# Reshaping a Nanobody Against a Recombinase Catalytic Domain

The starting design is a 120-residue nanobody that sits with all three of its CDR loops against a bacterial resolvase/invertase-type recombinase catalytic domain-containing protein.

Starting nanobody: EVQLVESGGGLVQPGGSLTLSCAASGSTSGILAMAWYRQAPGKKRELVAGITNGGRTEYMDSVKGRFTISRDNAKNSVYLQMNSLRAEDTAVYYCAALVVLGLHDYYDYWGQGTLVTVSS

Target: MAKIGYARVSTTDQNLDRQLEQLKHVDRLFQEAVSGVSKDRPQLKAMLDYIREGDIVVVTELERLGRNNQELTEVMNQIQTKGATLEVLNLPTFEGLKMIT

This is the structural model for those sequences.
């Protein structure tokens, strides 16, 4: 069981330092900066190929994994298919529940 | 859809122990966190303990050191070990899950509750 981090910023949003600080305790980190024009995510694909059953995929926010619901769903399904678990560090608060942060 | 089924409630003496269980079924791939809440008669429902998929935990102050939340990923289950029970812990305990289906598409699902009574 390993903790596998993934960090992503756009070239116009350099919030990478905060993501790296929250992810510094993971066993392996995949990171990339992508433009809004390019759809390629080579480090996301590499991470999805790397993970194994029992691994924990760690991201700061869900939107790091996808830009829209279709992309997010595809990635979450791939993580589940590998038998891995998704950990989101900055979960939103939802009605009736006090969030765990 | 996610279904949550609690078990393990009952009558226990002050100072006693109980283990609550919650099994999740259905579309469980979107579960990001699970929690135990409780509600005593005439009071607001309150968070007791929560756990993320990665095992990060949170507890209300009054239960720290007495209650332990844990999870079993293979069974999609969470547990609440309750030790050193007090009369104030008497409540209906609810299992809850935070489920995501999309970037802005979050749902909270709740079990039916299990009664814990701490009384002499």
């Amino acid at each position: 069981m390993a903790k596998i981090g993934y960090a992503r910023v756009s070239t116009t949003d350099q919030n990478l330092d905060r993501q790296l600080e929250q992810l510094k305790h993971v066993d392996r980190l995949f990171q990339e900066a992508v433009s809004g024009v390019s759809k390629d995510r080579p480090q996301l694909k590499a991470m999805l190929d790397y993970i194994r059953e029992g691994d924990i995929v760690v991201v700061t926010e869900l939107e790091r994994l996808g830009r829209n619901n279709q992309e997010l769903t595809e990635v979450m399904n791939q993580i589940q298919t590998k038998g891995a678990t998704l950990e989101v560090l900055n979960l939103p608060t939802f009605e009736g529940l006090k969030m765990i942060t | 859809e996610v279904q949550l089924v609690e078990s393990g409630g009952g009558l226990v003496q002050p100072g006693g122990s109980l283990t609550l269980s919650c099994a999740a079924s259905g579309s469980t791939s979107g579960i990001l966190a699970m929690a135990w809440y409780r509600q005593a008669p005439g009071k607001k429902r309150e968070l007791v303990a929560g756990i993320t998929n990665g095992g990060r935990t949170e507890y209300m102050d009054s239960v720290k050191g007495r209650f332990t939340i844990s999870r079993d990923n293979a069974k999609n289950s969470v547990y609440l070990q309750m030790n050193s029970l007090r009369a104030e812990d008497t409540a209906v305990y609810y299992c809850a899950a935070l489920v995501v289906l999309g970037l802005h598409d979050y749902y909270d699902y709740w079990g039916q509750g299990t009664l814990v009574t701490v009384s002499s």

Numbering runs sequentially along each chain and follows no antibody scheme. Every structure and binding outcome here is a computed prediction, with nothing measured.

CDR1 rests Ser29 against the target's helical Gln80, and Leu32 against target Val88 and Leu91. CDR2 hydrogen-bonds to the target strand carrying Leu86 and Glu87, where binder Arg56 adds a salt bridge. CDR3 covers a largely hydrophobic surface that includes target Leu62, Leu72 and Phe94, while the framework meets target Leu97 and Lys98. This design is the first lead.

## 1. R56Y and G102A

Is the candidate with R56Y and G102A predicted to be the better binder? No, it is predicted to be worse, so the starting design stays.

Binder Arg56 pairs with target Glu87 and hydrogen-bonds to the Leu89 backbone, while binder Gly102 lies close to target Asn69 and Leu72. Tyrosine cannot supply arginine's charge, which may matter, but the candidate has no reliable pose to show what either replacement does.

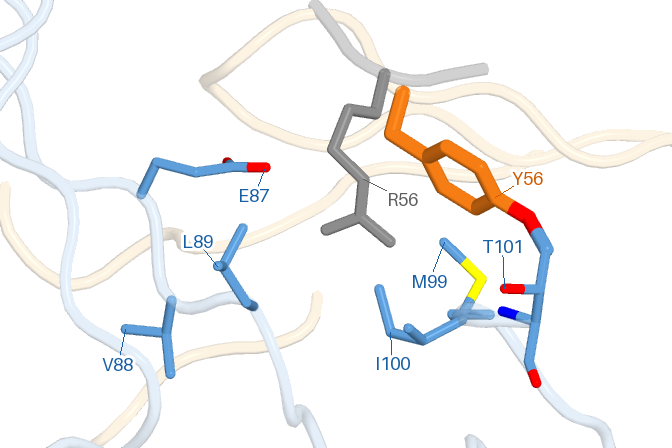
R56Y near target Glu87, Val88 and Leu89, with the old side chain gray, the new one orange and target residues blue. Throughout, dashed lines are the polar contacts of just the one model drawn; a bond that most other predictions lack is treated as absent in the text.

## 2. G54S, G102S and D108E

Do G54S, G102S and D108E do anything to binding at all? Yes, they are predicted to weaken it, and none is kept.

In the current lead, the Gly54 backbone bonds to target Glu87, Gly102 grazes target Asn69 and Leu72, and Asp108 leans on target Phe94. All three positions grow, but the candidate cannot be placed with confidence, leaving the cause open.

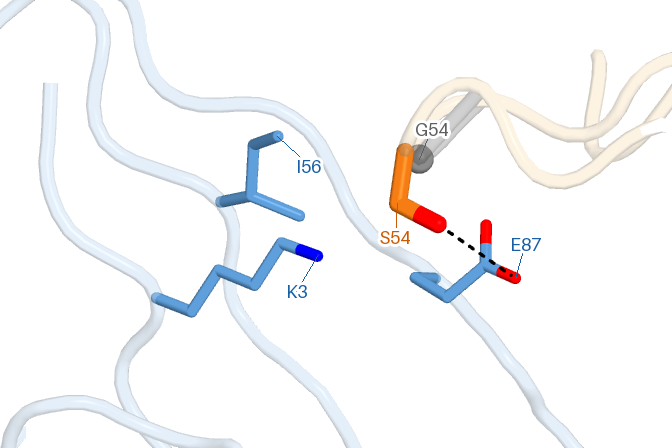
G54S beside target Lys3, Ile56 and Glu87.

## 3. S29A, Y106Q and D108L

Is the candidate with S29A, Y106Q and D108L going to bind worse? No, it is predicted to bind better and becomes the current lead.

Binder Ala29 keeps serine's contact with target Gln80, while Gln106 only brushes target Leu62 and Pro92, where tyrosine packed. Binder position 108 trades target Phe94 for Leu97, and removing a charge beside these hydrophobic residues plausibly helps. The pose also shifts, adding contacts such as a hydrogen bond from binder Thr28 to target Gln80, so no single replacement can be credited.

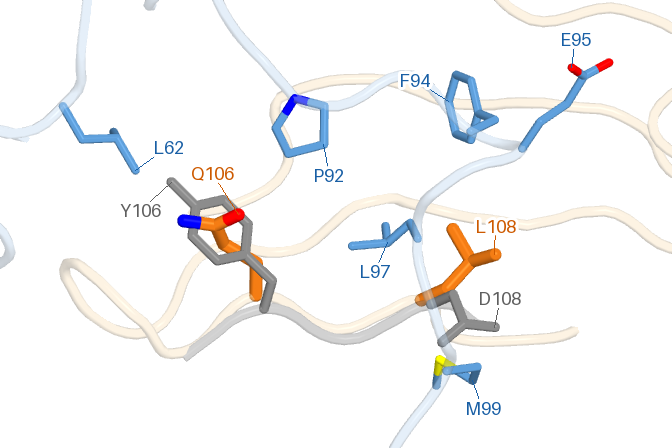
D108L and Y106Q with target Leu62, Pro92, Phe94 and Leu97.

## 4. R56F, L98F and Y109N

What do R56F, L98F and Y109N do to the strength of the complex? They weaken it greatly in the prediction and are dropped.

Binder Arg56 has a salt bridge to target Glu87 and a hydrogen bond to the Val88 backbone, whereas Phe56 hardly reaches Glu87. Binder Phe98 meets target Leu91 and Leu97 as leucine does, and position 109 makes no lasting contact either way. The lost polar contacts are a likely contributor, though untested alone.

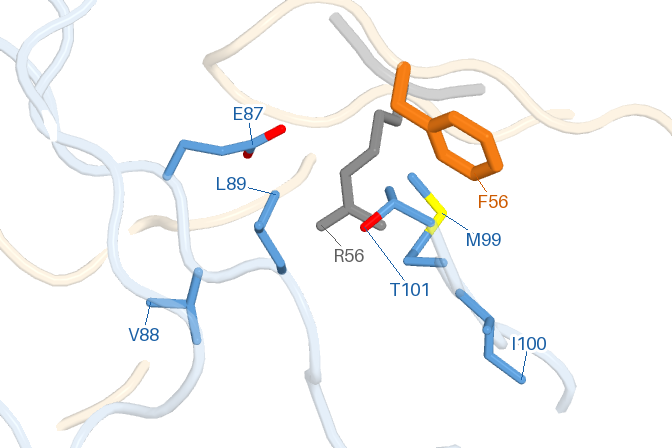
R56F near target Glu87, Val88 and Leu89.

## 5. T28I, G30W and G102S

How does the candidate with T28I, G30W and G102S bind compared with the current lead? It is predicted to bind more tightly, and all three replacements carry forward.

Binder Gly30 scarcely reaches target Met76, but Trp30 lies against both Thr73 and Met76, plausibly burying more of that helix. Binder Ile28 bonds to target Gln80 through its backbone, as Ala29 now does too. Ser102 keeps glycine's light contacts. The gain appears to lie in CDR1, although the replacements arrive together.

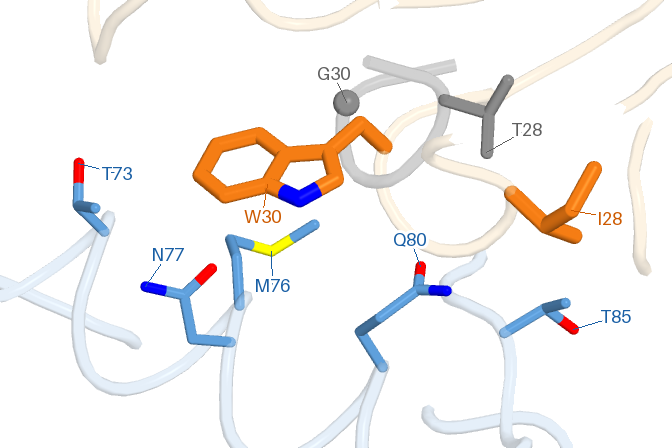
G30W and T28I with target Thr73, Met76 and Gln80.

## 6. L32F

Is the L32F candidate predicted to be the better binder? No, it is predicted to be far worse, and leucine stays.

Binder Leu32 fits against target Leu86 and Leu91. Phenylalanine additionally reaches target Leu62, Met76 and Val88, yet binder Ile28 and Ala29 lose their backbone bonds to target Gln80. The larger ring probably pushes CDR1 out of position, so touching more residues need not mean a better fit.

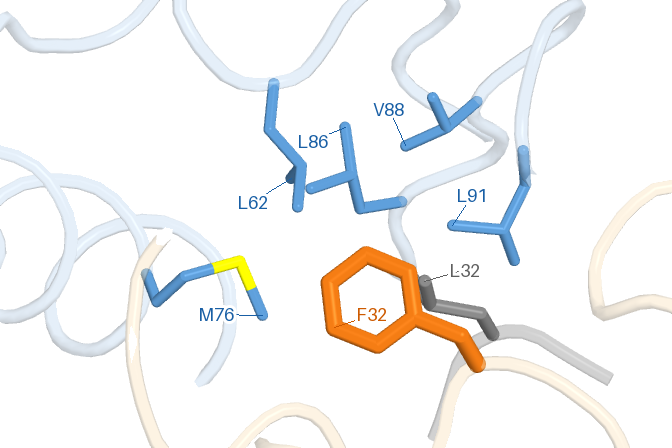
L32F among target Leu62, Met76, Leu86, Val88 and Leu91.

## 7. N53Q

Does N53Q do anything to binding at all? Yes, it sharply weakens predicted binding and is discarded.

Like asparagine, binder Gln53 rests on target Thr85 and bonds to the Leu86 backbone. However, CDR1 loses its backbone bonds to target Gln80 and its packing against Ile79. Accommodating one extra methylene may preserve the local bond at the neighbouring loop's expense.

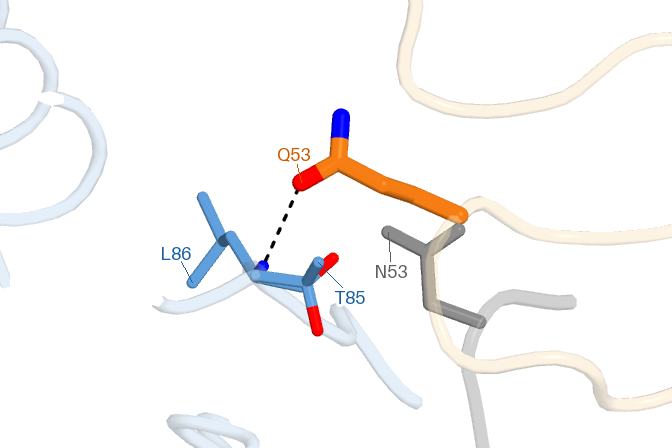
N53Q beside target Thr85 and Leu86.

## 8. L32Q and G50L

Is the candidate with L32Q and G50L going to bind worse? Yes, far worse by prediction, so the current lead stands.

Glutamine puts a polar amide where binder Leu32 meets target Leu86 and Leu91, and leucine adds bulk where binder Gly50 skims target Phe94. Either could be costly, but no dependable pose emerges to distinguish them.

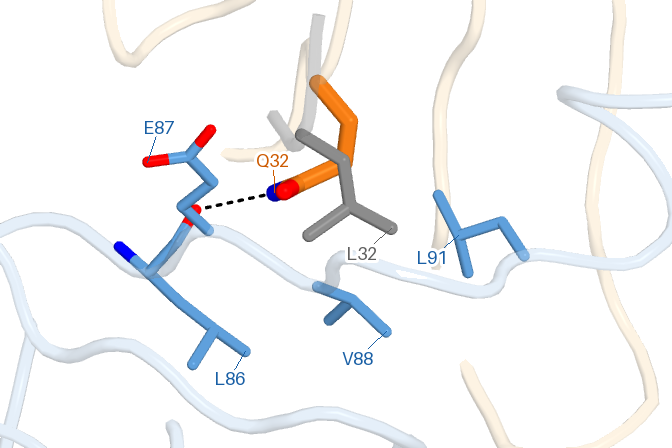
L32Q with target Leu86, Val88 and Leu91.

## 9. S27Y, R56S and L98R

What do S27Y, R56S and L98R do to the strength of the complex? Nothing notable is predicted, and the current lead stays.

Binder Arg98 extends leucine's contact with target Leu97 to Leu91, Pro92 and Phe94, and bonds to the Pro92 backbone. Binder Tyr27, like serine, only grazes target Gln80. Binder Arg56 has just faint contacts in this lead, so serine gives up little directly. Binder Thr52 and Gly54 do lose their bonds to target Glu87, and the gains and losses may cancel.

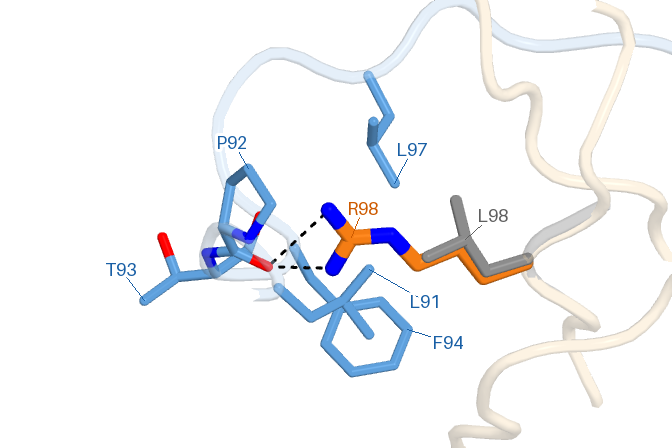
L98R with target Leu91, Pro92, Phe94 and Leu97.

## 10. L103W

How does the L103W candidate bind compared with the current lead? It is predicted to bind much more weakly and is set aside.

Binder Leu103 nestles among target Leu62, Glu63, Asn68 and Leu72. Tryptophan keeps the backbone bond to target Asn69 but leaves Leu62 for the loop residues Gly66 and Arg67. This suggests that the ring is too large for leucine's hydrophobic seat.

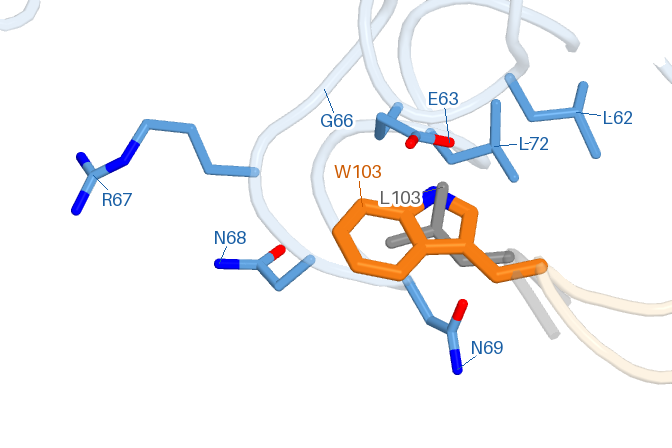
L103W with target Leu62, Glu63, Leu72 and the loop from Gly66 to Asn69.

## 11. A29P, G54S and L98V

Is the candidate with A29P, G54S and L98V predicted to be the better binder? No, it is predicted to be much worse, and none carries forward.

Binder Ala29 contacts target Ile79 and bonds through its backbone to Gln80. Proline, which lacks a backbone amide hydrogen, loses both and merely brushes target Met76. Binder Ser54 adds a bond to target Glu87 but loses glycine's bond to Lys3, while Val98 gains target Phe94. Disruption of CDR1 seems the likeliest cause.

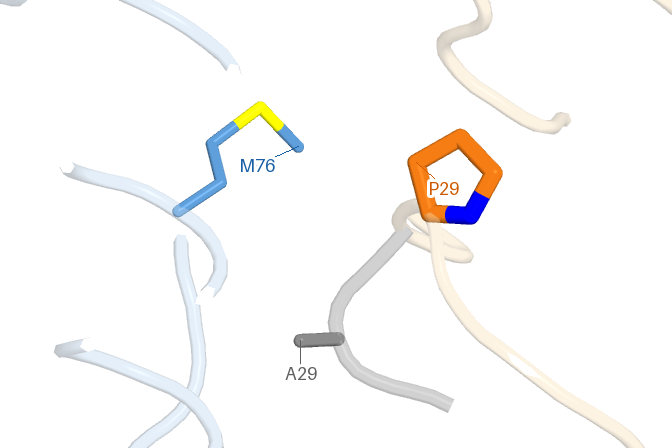
A29P near target Met76, with the old binder laid onto the new pose.

## 12. W30F, N53L and Q106Y

Do W30F, N53L and Q106Y do anything to binding at all? Yes, predicted binding falls steeply, leaving the current lead in place.

Binder Phe30 still covers target Thr73 and Met76, and Tyr106 regains packing against target Leu62 and Pro92. Binder Leu53, lacking a side-chain amide, loses the bond to the target Leu86 backbone. CDR1's backbone bonds to target Gln80 also vanish, and these polar losses may outweigh the added packing.

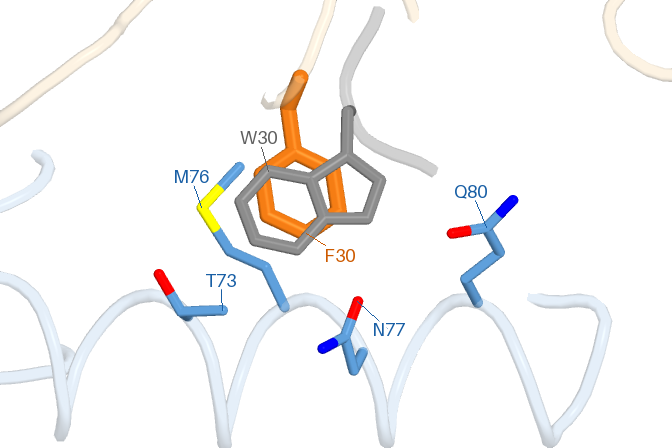
W30F beside target Thr73, Met76, Asn77 and Gln80.

## 13. G54M and L101I

Is the candidate with G54M and L101I going to bind worse? No, it is expected to bind better and takes over as the current lead.

Binder Gly54 offers only backbone bonds, to target Lys3 and Glu87. Methionine keeps the Glu87 bond and spreads its flexible, nonpolar side chain across target Lys3, His25, Ile56, Val58 and Glu87. Binder position 101 has no stable contact before or after, so filling this patch is the likelier explanation, though it is not isolated.

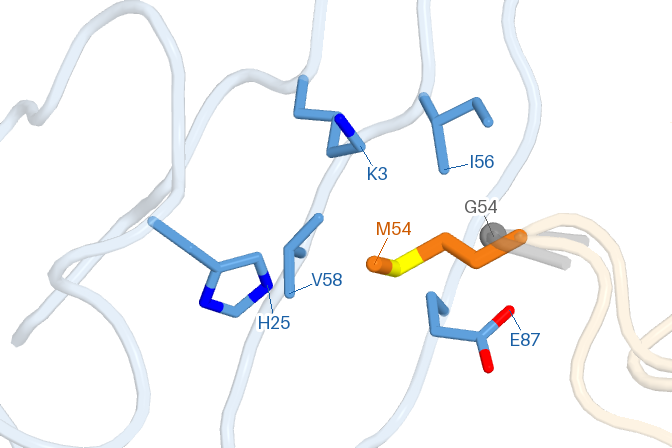
G54M among target Lys3, His25, Ile56, Val58 and Glu87.

## 14. Y107E

What does Y107E do to the strength of the complex? It strengthens the modelled complex, and this candidate becomes the current lead.

Neither tyrosine nor glutamate at binder position 107 holds a steady contact with the target, so contacts do not explain the gain. An effect on CDR3 shape or overall charge is possible.

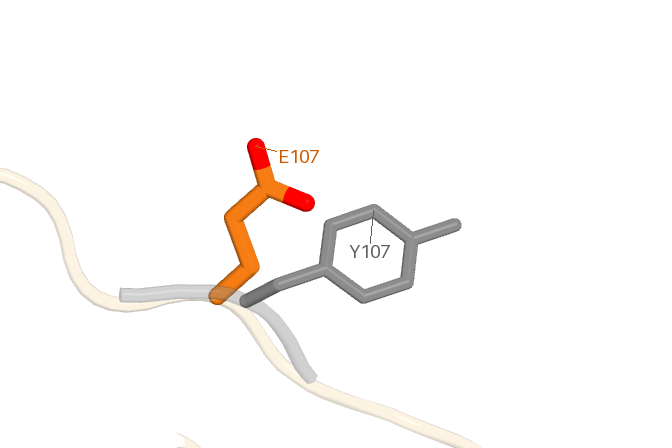
Y107E, with no target residue close enough to be drawn.

## 15. I31L, N53M and L103M

How does the candidate with I31L, N53M and L103M bind compared with the current lead? Its predicted binding is far weaker, and it is not kept.

Binder position 31 loses a faint contact with target Leu86. Binder Met53 abandons asparagine's bonds to target Leu86 and Glu87 and settles on Met76, while binder Met103 loses target Leu62. The pose shifts, and binder Ile28 and Ala29 lose their bonds to target Gln80. Several anchors go at once, so their shares are unclear.

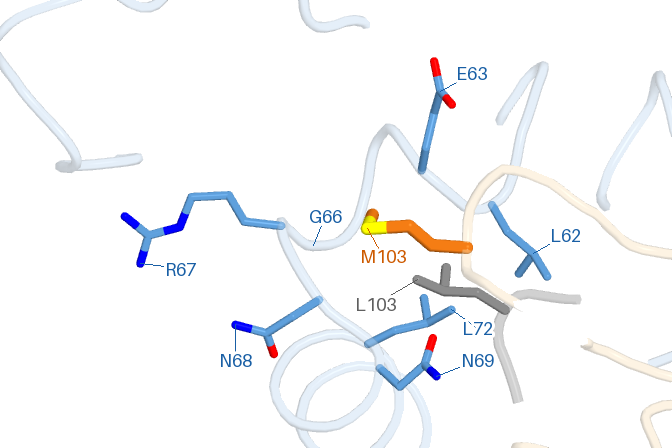
L103M with target Leu62, Glu63, Asn68, Asn69 and Leu72.

## 16. W30G, M54G and L108D

Is the candidate with W30G, M54G and L108D predicted to be the better binder? No, it is predicted to be far worse, and the current lead holds.

Each replacement restores a starting residue. Binder Gly30 gives up the packing against target Thr73 and Met76, and Gly54 vacates the patch around target Ile56 and Val58. Binder Asp108 keeps target Leu97 and bonds to the Lys98 backbone but loses Ile100. The result supports the three hydrophobic side chains as a group, without ranking them.

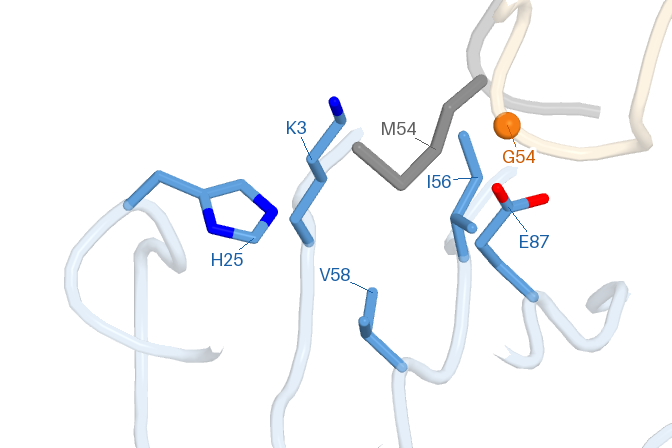
M54G beside target Lys3, Ile56, Val58 and Glu87.

## What this target wants from a binder

The best design is candidate 14, which has a confidently modelled interface and is predicted to bind far better than the start. It carries T28I, S29A, G30W, G54M, L101I, G102S, Y106Q, Y107E and D108L.

Final nanobody: EVQLVESGGGLVQPGGSLTLSCAASGSIAWILAMAWYRQAPGKKRELVAGITNMGRTEYMDSVKGRFTISRDNAKNSVYLQMNSLRAEDTAVYYCAALVVISLHDQELYWGQGTLVTVSS

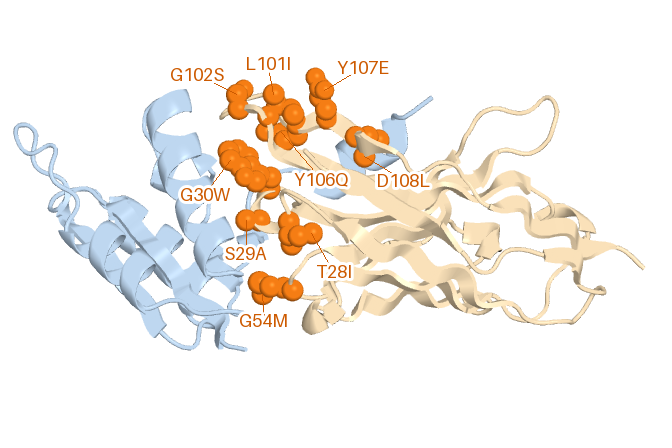
The whole final complex, with the target pale blue, the binder pale orange and side chains that differ from the start as orange spheres.

The predictions favor two polar anchors. One is the CDR1 backbone, including that of a small Ala29, bonded to target Gln80. The other is CDR2, where Thr52, Asn53 and the backbone at 54 bond to the target strand at Leu86 and Glu87.

Around these, they favor well-fitted hydrophobic side chains: a large aromatic at binder position 30 over target Thr73 and Met76, methionine at 54 against target Ile56 and Val58, and leucine at 108 beside target Leu97. Leucine also suits binder position 32, against target Leu86 and Leu91, and 103, against target Leu62 and Leu72. Glutamate at binder position 107 is favored for reasons the contacts do not reveal.

The predictions argue against aromatic bulk at binder positions 32 and 103, against lengthening Asn53 or removing its amide, and, less directly, against proline at 29. Extra packing is disfavored when it costs CDR1 its hold on target Gln80.